# Substitutions in a minibinder against a SpoVT-AbrB domain protein

The binder covers a surface made mostly of β-strands, where exposed hydrophobic side chains lie among positively charged and small polar ones. This surface belongs to a SpoVT-AbrB domain-containing protein from Enterobacteriaceae.

Target sequence: MKDQGINDFISICDVVKKRGRKGGRQPYSNKLSISQTCRRINDQQVRFMNINIPEDIMSKARLKKGDRIDIAFTANGMKWRLKVVPNGEQGYSITTPSTNSKRGQIRLTWCEGIPIIGGDEAIRKARAIAVEETMRVSPAELIFELGEISVEAKRES

Starting binder, 66 residues: SEDQAFLALAKFTDLANRNPEAQAVLDAFYARSGDDKDVSPADGQVMGDILERHGYTEYARMIRNQ

Computed backbone of the complex, before any changes:
């Protein structure tokens, strides 16, 4: 009987060829989540991150469009804190995907030192959903741990 | 090229965190395209104009010429 265990591992270098036709809305829009895209272009690391905050968590944490957020993390990248800071030059703004949406998003580029949740800069995209029982939601502060990480391999072009 | 558009989109994202006009454009872009980061010619033109006004002429060229 063949050993199927060899192909059950998810390699950072695995390639998923579903890009290009799967634009549009993300299937995890109602979940607290972090996604990261990382590519190497001309010896530069280009890094995007999106934090999606669903409506119920926005409400419980009293977060709103325009709030400035300090984003913090533990060294292993598995535990994160979002905290409202005073209006000013620090932090990152919460936006919404449309005028009528009550879901929040924080979109940023990031520098070296911020964890790559997929583990390797060769991955094209990684996404992780917050583990519901680890969430600590209070006014102006949200702490959570990331769970299952899904990884999309680097696109060849 | 696609790589150049991606690099310019990263610069535009950095600008958007400090500029409300750029943020509104970025939000509209993701509402249409999702997370695939496929910059259309129309998106490239709008983002390029904003980048150029802020002195990012090379990035503006990159995102316009995808």
């Amino acid at each position: 009987m063949k050993d199927q265990g060899i192909n059950d591992f998810i390699s950072i270098c695995d390639v998923v060829k579903k890009r290009g036709r799967k634009g549009g809305r993300q299937p995890y829009s109602n979940k607290l989540s972090i996604s990261q895209t990382c590519r190497r272009i001309n010896d530069q690391q280009v890094r995007f991150m999106n934090i999606n905050i669903p409506e119920d968590i926005m409400s419980k944490a009293r977060l709103k469009k325009g709030d400035r957020i300090d984003i913090a993390f533990t060294a292993n990248g598995m535990k994160w804190r979002l905290k409202v800071v005073p209006n000013g030059e620090q932090g990152y703004s919460i936006t919404t995907p449309s005028t009528n949406s009550k879901r929040g998003q924080i979109r940023l580029t990031w520098c070296e030192g911020i964890p790559i949740i997929g583990g390797d800069e060769a991955i094209r995209k990684a996404r992780a959903i917050a583990v519901e029982e680890t969430m600590r939601v209070s006014p102006a502060e949200l702490i959570f741990e990331l769970g299952e990480i899904s990884v999309e391999a680097k696109r060849e072009s | 090229s696609e790589d150049q558009a991606f690099l310019a989109l990263a610069k535009f994202t950095d600008l958007a965190n400090r500029n409300p006009e750029a943020q509104a454009v970025l939000d509209a872009f993701y509402a249409r395209s999702g997370d695939d980061k496929d910059v259309s010619p129309a998106d490239g033109q709008v983002m390029g104009d904003i980048l150029e006004r802020h002195g990012y002429t090379e990035y503006a060229r990159m995102i316009r010429n995808q």

All structures and binding effects here are computed estimates that only experiments could confirm.

Initially, binder helix 1 lies across target Ile41, Val46 and Phe48, while helix 2 meets target Thr95 and Arg107. Each round makes substitutions in the best design so far and is judged against it.

## Round 1: Leu9Met + Asp14Tyr

Leu9Met + Asp14Tyr is expected to weaken binding. In helix 1, Met9 loses leucine's contact with target Phe48, while Tyr14, like the aspartate, only grazes target Thr109. The binder shifts, and its Ala10 and Lys37 also leave target Phe48, which may explain the loss.

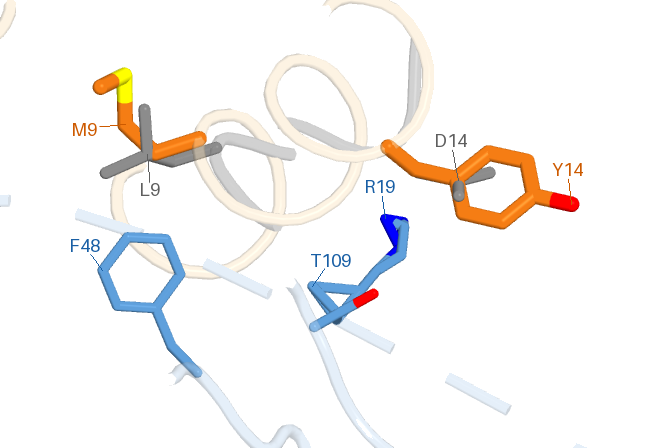
Leu9Met + Asp14Tyr near target Phe48 and Thr109, with old side chains gray, new ones orange and target residues blue. Throughout, dashed lines are the polar contacts of just the one model drawn; a bond that most other predictions lack is treated as absent in the text.

## Round 2: Tyr30Phe + Lys37Tyr

In this variant, predicted recognition of the target about equals that of the start, which is retained. Phe30 in helix 2 still rests against target Arg107 without a hydroxyl. Loop residue Tyr37 keeps target Phe48 and adds target Thr37, but binder Asp3 loses its salt bridge to target Arg39.

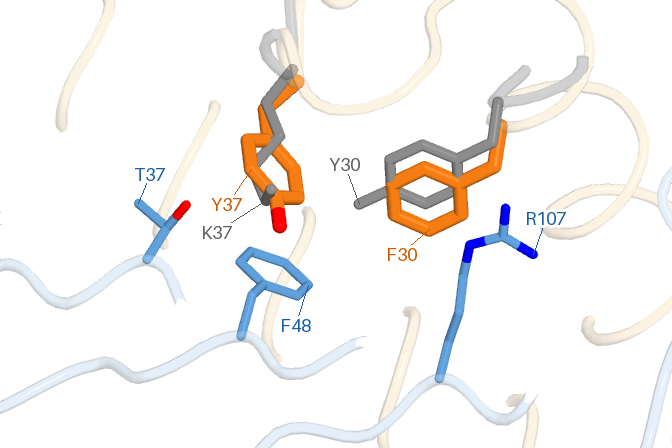
Tyr30Phe + Lys37Tyr with target Thr37, Phe48 and Arg107.

## Round 3: Gln23Asp + Lys37Phe

Gln23Asp + Lys37Phe leaves the binder's modelled hold far looser. Gln23 in helix 2 normally touches target Thr95, and binder Lys37 touches target Phe48. The variant cannot be placed reliably, so its contacts offer no explanation.

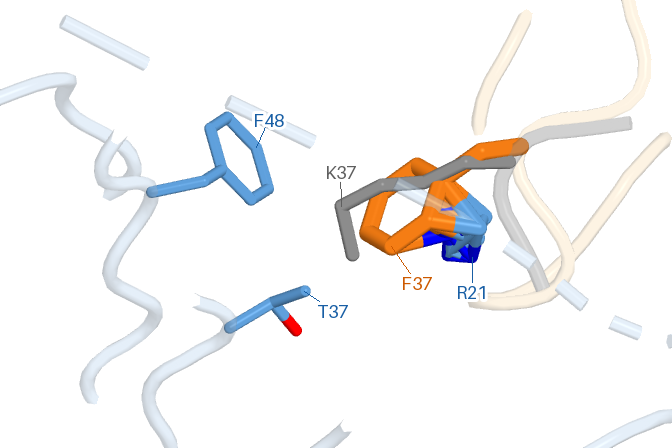
Lys37Phe with target Arg21, Thr37 and Phe48.

## Round 4: Arg18Asn + Asp27Glu

Here Arg18Asn + Asp27Glu raises predicted binding. In helix 1, Asn18 hydrogen-bonds to target Arg68, replacing an arginine with no steady partner and a possibly repulsive charge. In helix 2, the longer Glu27 trades a hydrogen bond to target Thr95 for a salt bridge with target Lys65. Either could account for the gain, and both are carried forward.

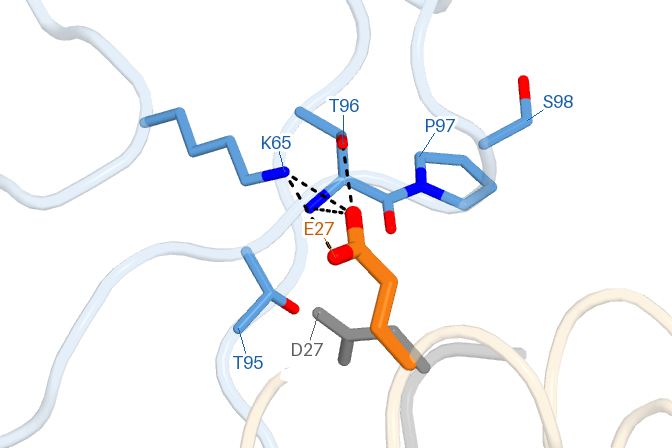
Asp27Glu with target Lys65 and Thr95 through Ser98.

## Round 5: Thr13Val + Glu27Leu

This pair is expected to weaken binding greatly, and it yields no dependable pose. Valine removes the hydroxyl of binder Thr13, which sits against target Leu108 and Thr109. Leucine cannot reproduce the salt bridge to target Lys65. Either lost polar group may matter.

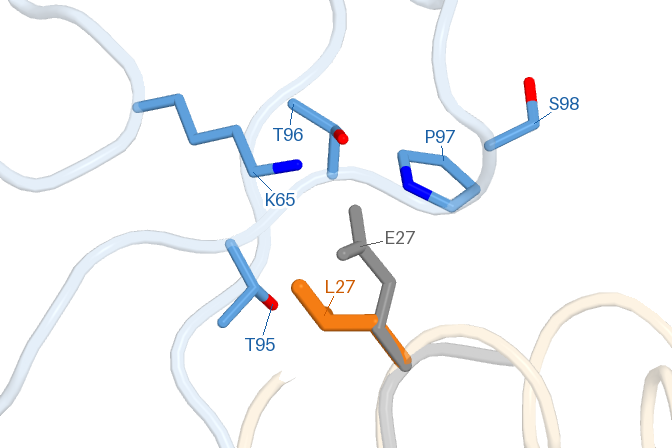
Glu27Leu, laid onto the earlier design's pose, near target Lys65 and Thr95.

## Round 6: Glu27Asp + Tyr30Phe

With Glu27Asp + Tyr30Phe, computed recognition is far poorer than in the best design so far. Binder Asp27 gives up target Lys65 and returns to target Thr95, while binder Phe30 keeps target Arg107. The shorter acid's reach is a plausible cause, though the missing tyrosine hydroxyl may contribute.

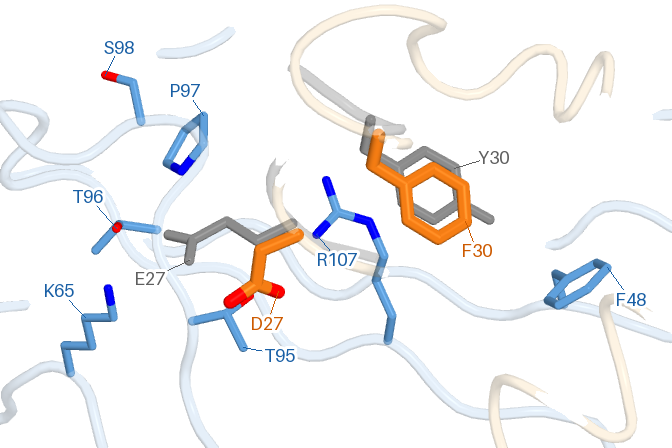
Glu27Asp + Tyr30Phe with target Lys65, Thr95 and Arg107.

## Round 7: Phe6Arg + Ala10Val

These substitutions leave the predicted hold much looser, with no trustworthy placement. Phe6 in helix 1 normally covers target Arg39, Ile41, Val46 and Phe48, the last shared with binder Ala10. Arginine brings positive charge to a greasy patch already bordered by one, and branched valine may crowd it.

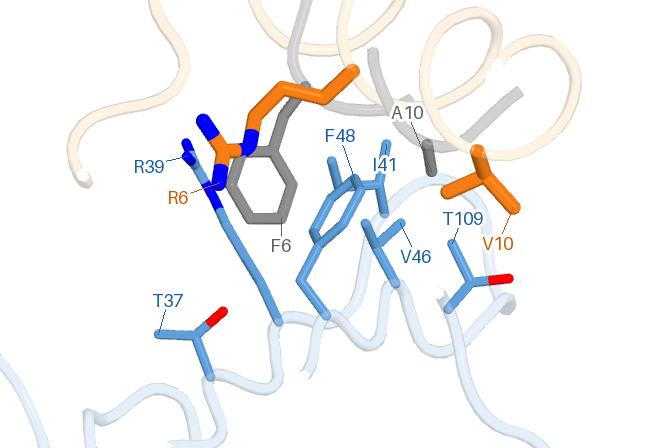
Phe6Arg + Ala10Val with target Arg39, Ile41, Val46 and Phe48.

## Round 8: Asp3Ala + Leu7Ser

Here Asp3Ala + Leu7Ser lowers computed binding. Early in helix 1, Ala3 keeps target Ile41 but loses the salt bridge to target Arg39. Binder Leu7 lies against target Ile41, Gln44 and Val46, whereas small, polar serine hardly reaches that patch. Both losses may count.

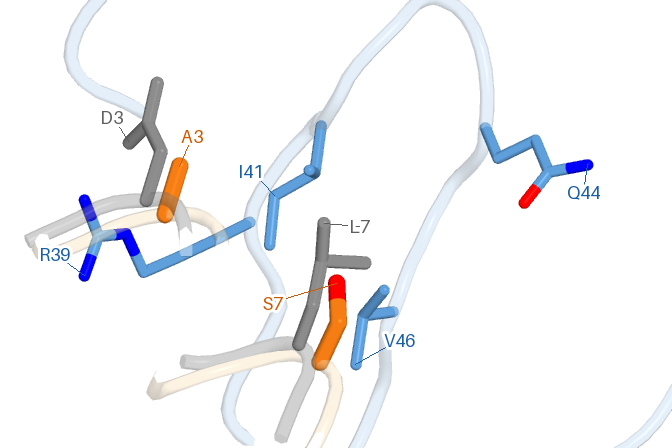
Asp3Ala + Leu7Ser with target Arg39, Ile41, Gln44 and Val46.

## Round 9: Asp3Leu + Phe6His

Asp3Leu + Phe6His is expected to weaken binding. Binder Leu3 touches target Ile41 and Gln44 but cannot pair with target Arg39. Binder His6 retains only that arginine, losing target Ile41, Val46 and Phe48. Its smaller, more polar ring seems a poor cover for them.

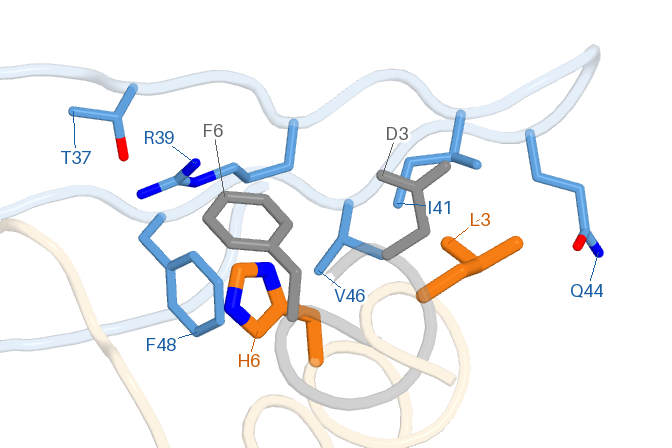
Asp3Leu + Phe6His with target Arg39, Ile41, Gln44 and Phe48.

## Round 10: Glu27Asp + Lys37Tyr

In this variant, modelled recognition is poorer. Binder Asp27 exchanges target Lys65 for a hydrogen bond to target Thr95 and a salt bridge with target Arg107. Binder Tyr37 adds target Thr37, and its loop gains bonds to target Lys125. Extra contacts thus guarantee nothing; as in round 6, the lost link to target Lys65 may matter more.

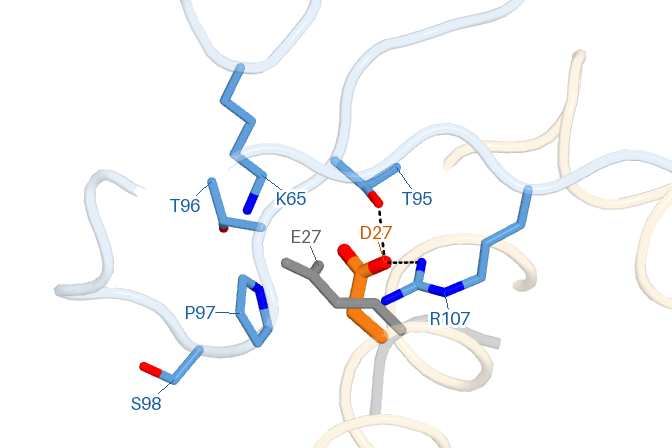
Glu27Asp with target Lys65, Thr95 and Arg107.

## Round 11: Phe6Tyr + Leu7Ile

Phe6Tyr + Leu7Ile leaves the predicted hold tighter, and both are carried forward. Binder Tyr6 preserves the ring's contacts with target Arg39, Ile41, Val46 and Phe48. Binder Ile7 keeps target Ile41 and Gln44 but releases target Val46. The chemistry still suits the patch, although the contacts do not explain the gain.

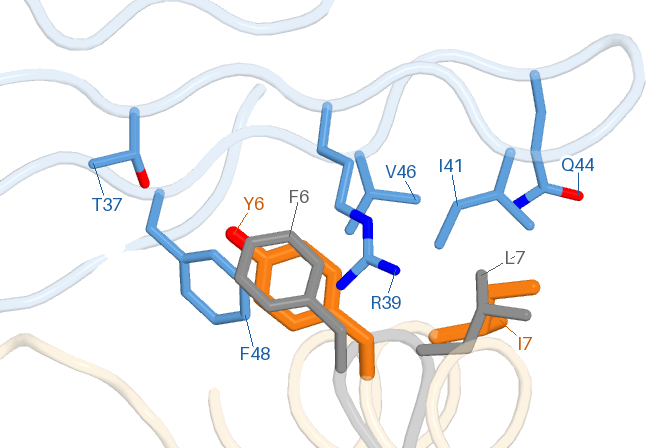
Phe6Tyr + Leu7Ile with target Arg39, Ile41, Gln44, Val46 and Phe48.

## Round 12: Ile7Tyr + Asn17Glu

Here the pair sharply lowers predicted binding, leaving the pose uncertain. Asn17 in helix 1 normally hydrogen-bonds to target Arg68 and the backbone of target Gly91, and rests on target Tyr92. Glutamate is longer and lacks the amide's hydrogen-bond donor, while tyrosine may be too bulky beside target Ile41.

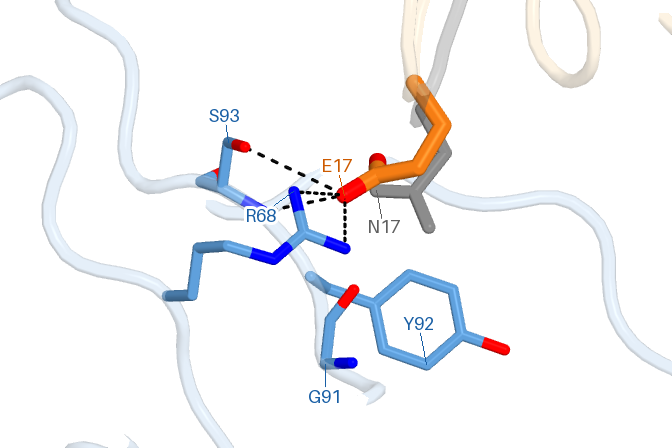
Asn17Glu with target Arg68, Gly91, Tyr92 and Ser93.

## Round 13: Asp35Ser + Lys37Val

Asp35Ser + Lys37Val is expected to weaken binding severely. In the binder's loop, Ser35 loses the salt bridge to target Arg107, and Val37 loses target Phe48. Binder Asn17 also drops a hydrogen bond to target Arg68. The acid's charge and lysine's long hydrocarbon stem may together secure this loop.

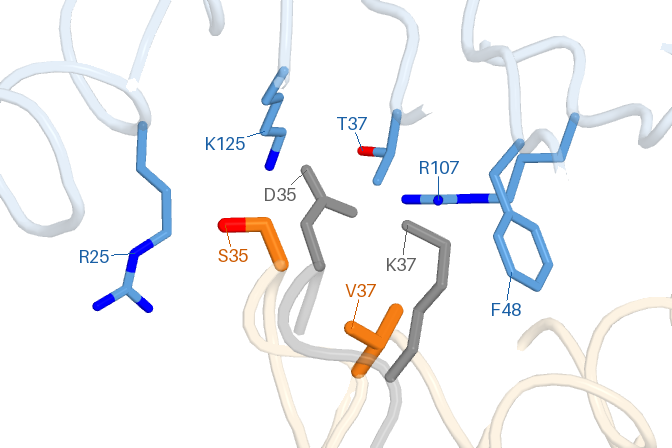
Asp35Ser + Lys37Val with target Phe48, Arg107 and Lys125.

## Round 14: Ala10Glu + Lys37Tyr

With these substitutions, computed recognition is far poorer, and no reliable pose emerges. Both original residues touch target Phe48. Since Lys37Tyr is tolerated in the round 2 pair, suspicion falls on glutamate, which puts bulk and charge against that aromatic ring.

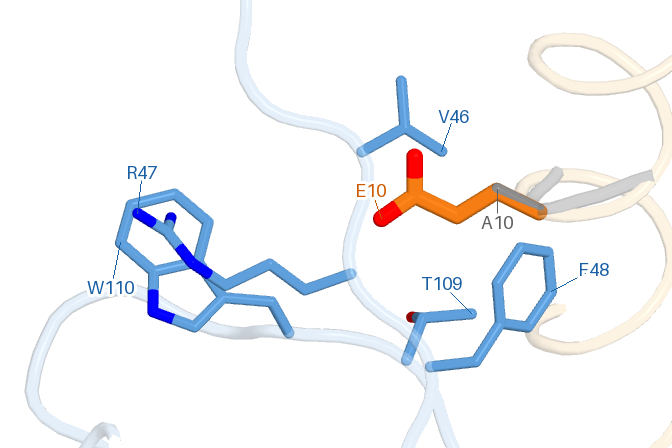
Ala10Glu, laid onto the earlier design's pose, near target Val46, Phe48 and Thr109.

## Round 15: Leu9Thr + Asn17Val

Leu9Thr + Asn17Val leaves the modelled hold far looser and the binder's position unresolved. Threonine offers target Phe48 less hydrophobic surface than leucine, and valine's side chain cannot hydrogen-bond near target Arg68 and Gly91. Either could be responsible.

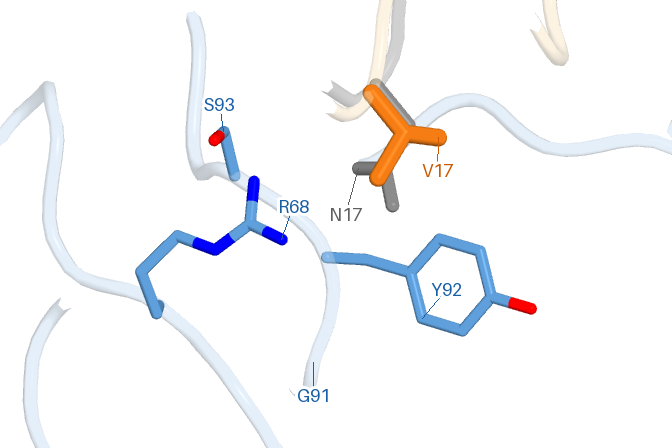
Asn17Val, laid onto the earlier design's pose, near target Arg68, Gly91 and Tyr92.

## Round 16: Asp3Glu + Glu27Gln

Here Asp3Glu + Glu27Gln raises predicted binding, and both are kept. Binder Glu3 stays on target Ile41 without the salt bridge to target Arg39. Binder Gln27 turns the salt bridge with target Lys65 into a hydrogen bond and moves from target Thr95 to target Thr96 and Ser98. A better fit to this loop may outweigh the lost charge pairs and a lost hydrogen bond between binder Asn17 and target Arg68.

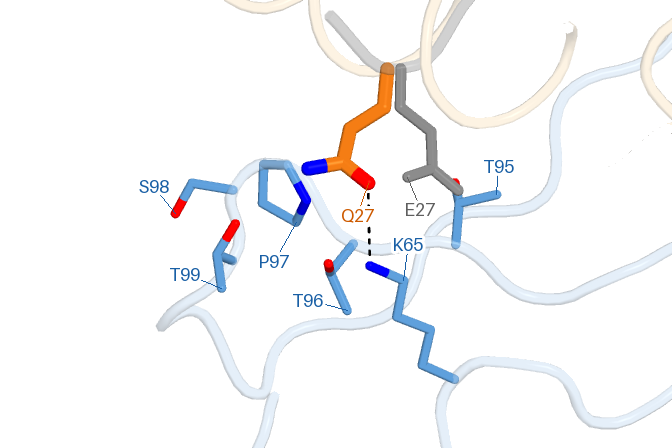
Glu27Gln with target Lys65, Thr96 and Ser98.

## Round 17: Glu3Gln + Ala10Leu

Glu3Gln + Ala10Leu is expected to weaken binding greatly, with no credible pose. Glutamine removes a charge beside target Ile41 but keeps a similar shape. Leucine adds considerable bulk at target Phe48, so crowding seems the likelier cause, consistent with rounds 7 and 14.

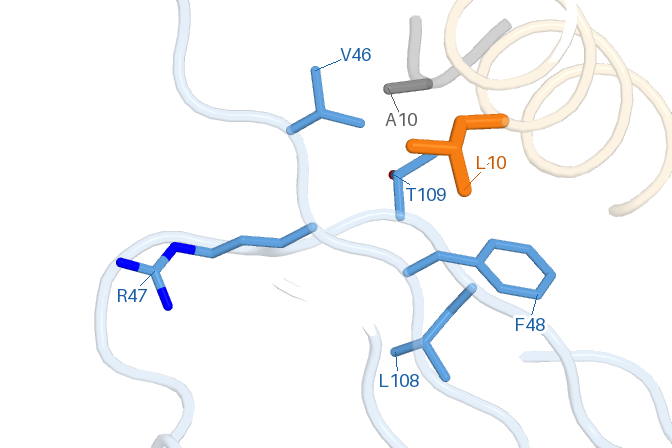
Ala10Leu with target Val46, Phe48, Leu108 and Thr109.

## The resulting design and what the target wants

The best design overall comes from round 16 and carries Asp3Glu + Phe6Tyr + Leu7Ile + Arg18Asn + Asp27Gln. It is predicted to bind far better than the start, with a confidently modelled interface.

Final sequence: SEEQAYIALAKFTDLANNNPEAQAVLQAFYARSGDDKDVSPADGQVMGDILERHGYTEYARMIRNQ

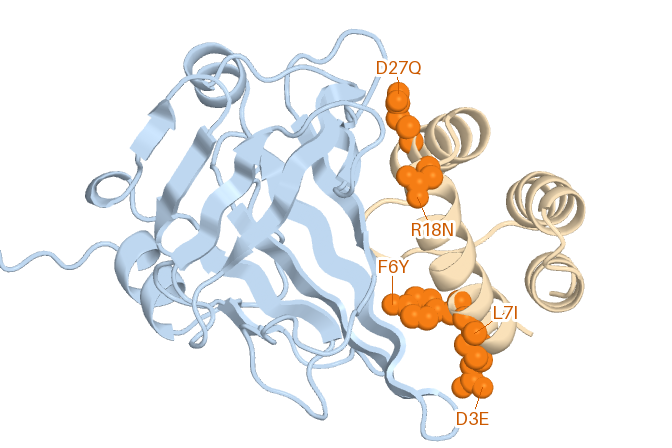
The whole final complex, with the target pale blue, the binder pale orange and side chains that differ from the start as orange spheres.

Because substitutions come in pairs, preferences at single positions are inferences. Over target Ile41, Val46 and Phe48, the predictions favor a binder with tyrosine or phenylalanine at 6, aliphatic side chains at 7 and 9, and a small alanine at 10. Further along helix 1, they favor keeping Thr13 and placing asparagines at 17 and 18 to hydrogen-bond with target Arg68.

In helix 2, they favor glutamine or glutamate at 27, polar and long enough to reach target Lys65. In the binder's loop, they favor an acid at 35 near target Arg107 and Lys125, and a side chain such as lysine at 37 that reaches target Phe48. They argue against enlarging binder position 10, putting arginine or histidine at 6, replacing the amide at 17, or making 27 short or hydrophobic.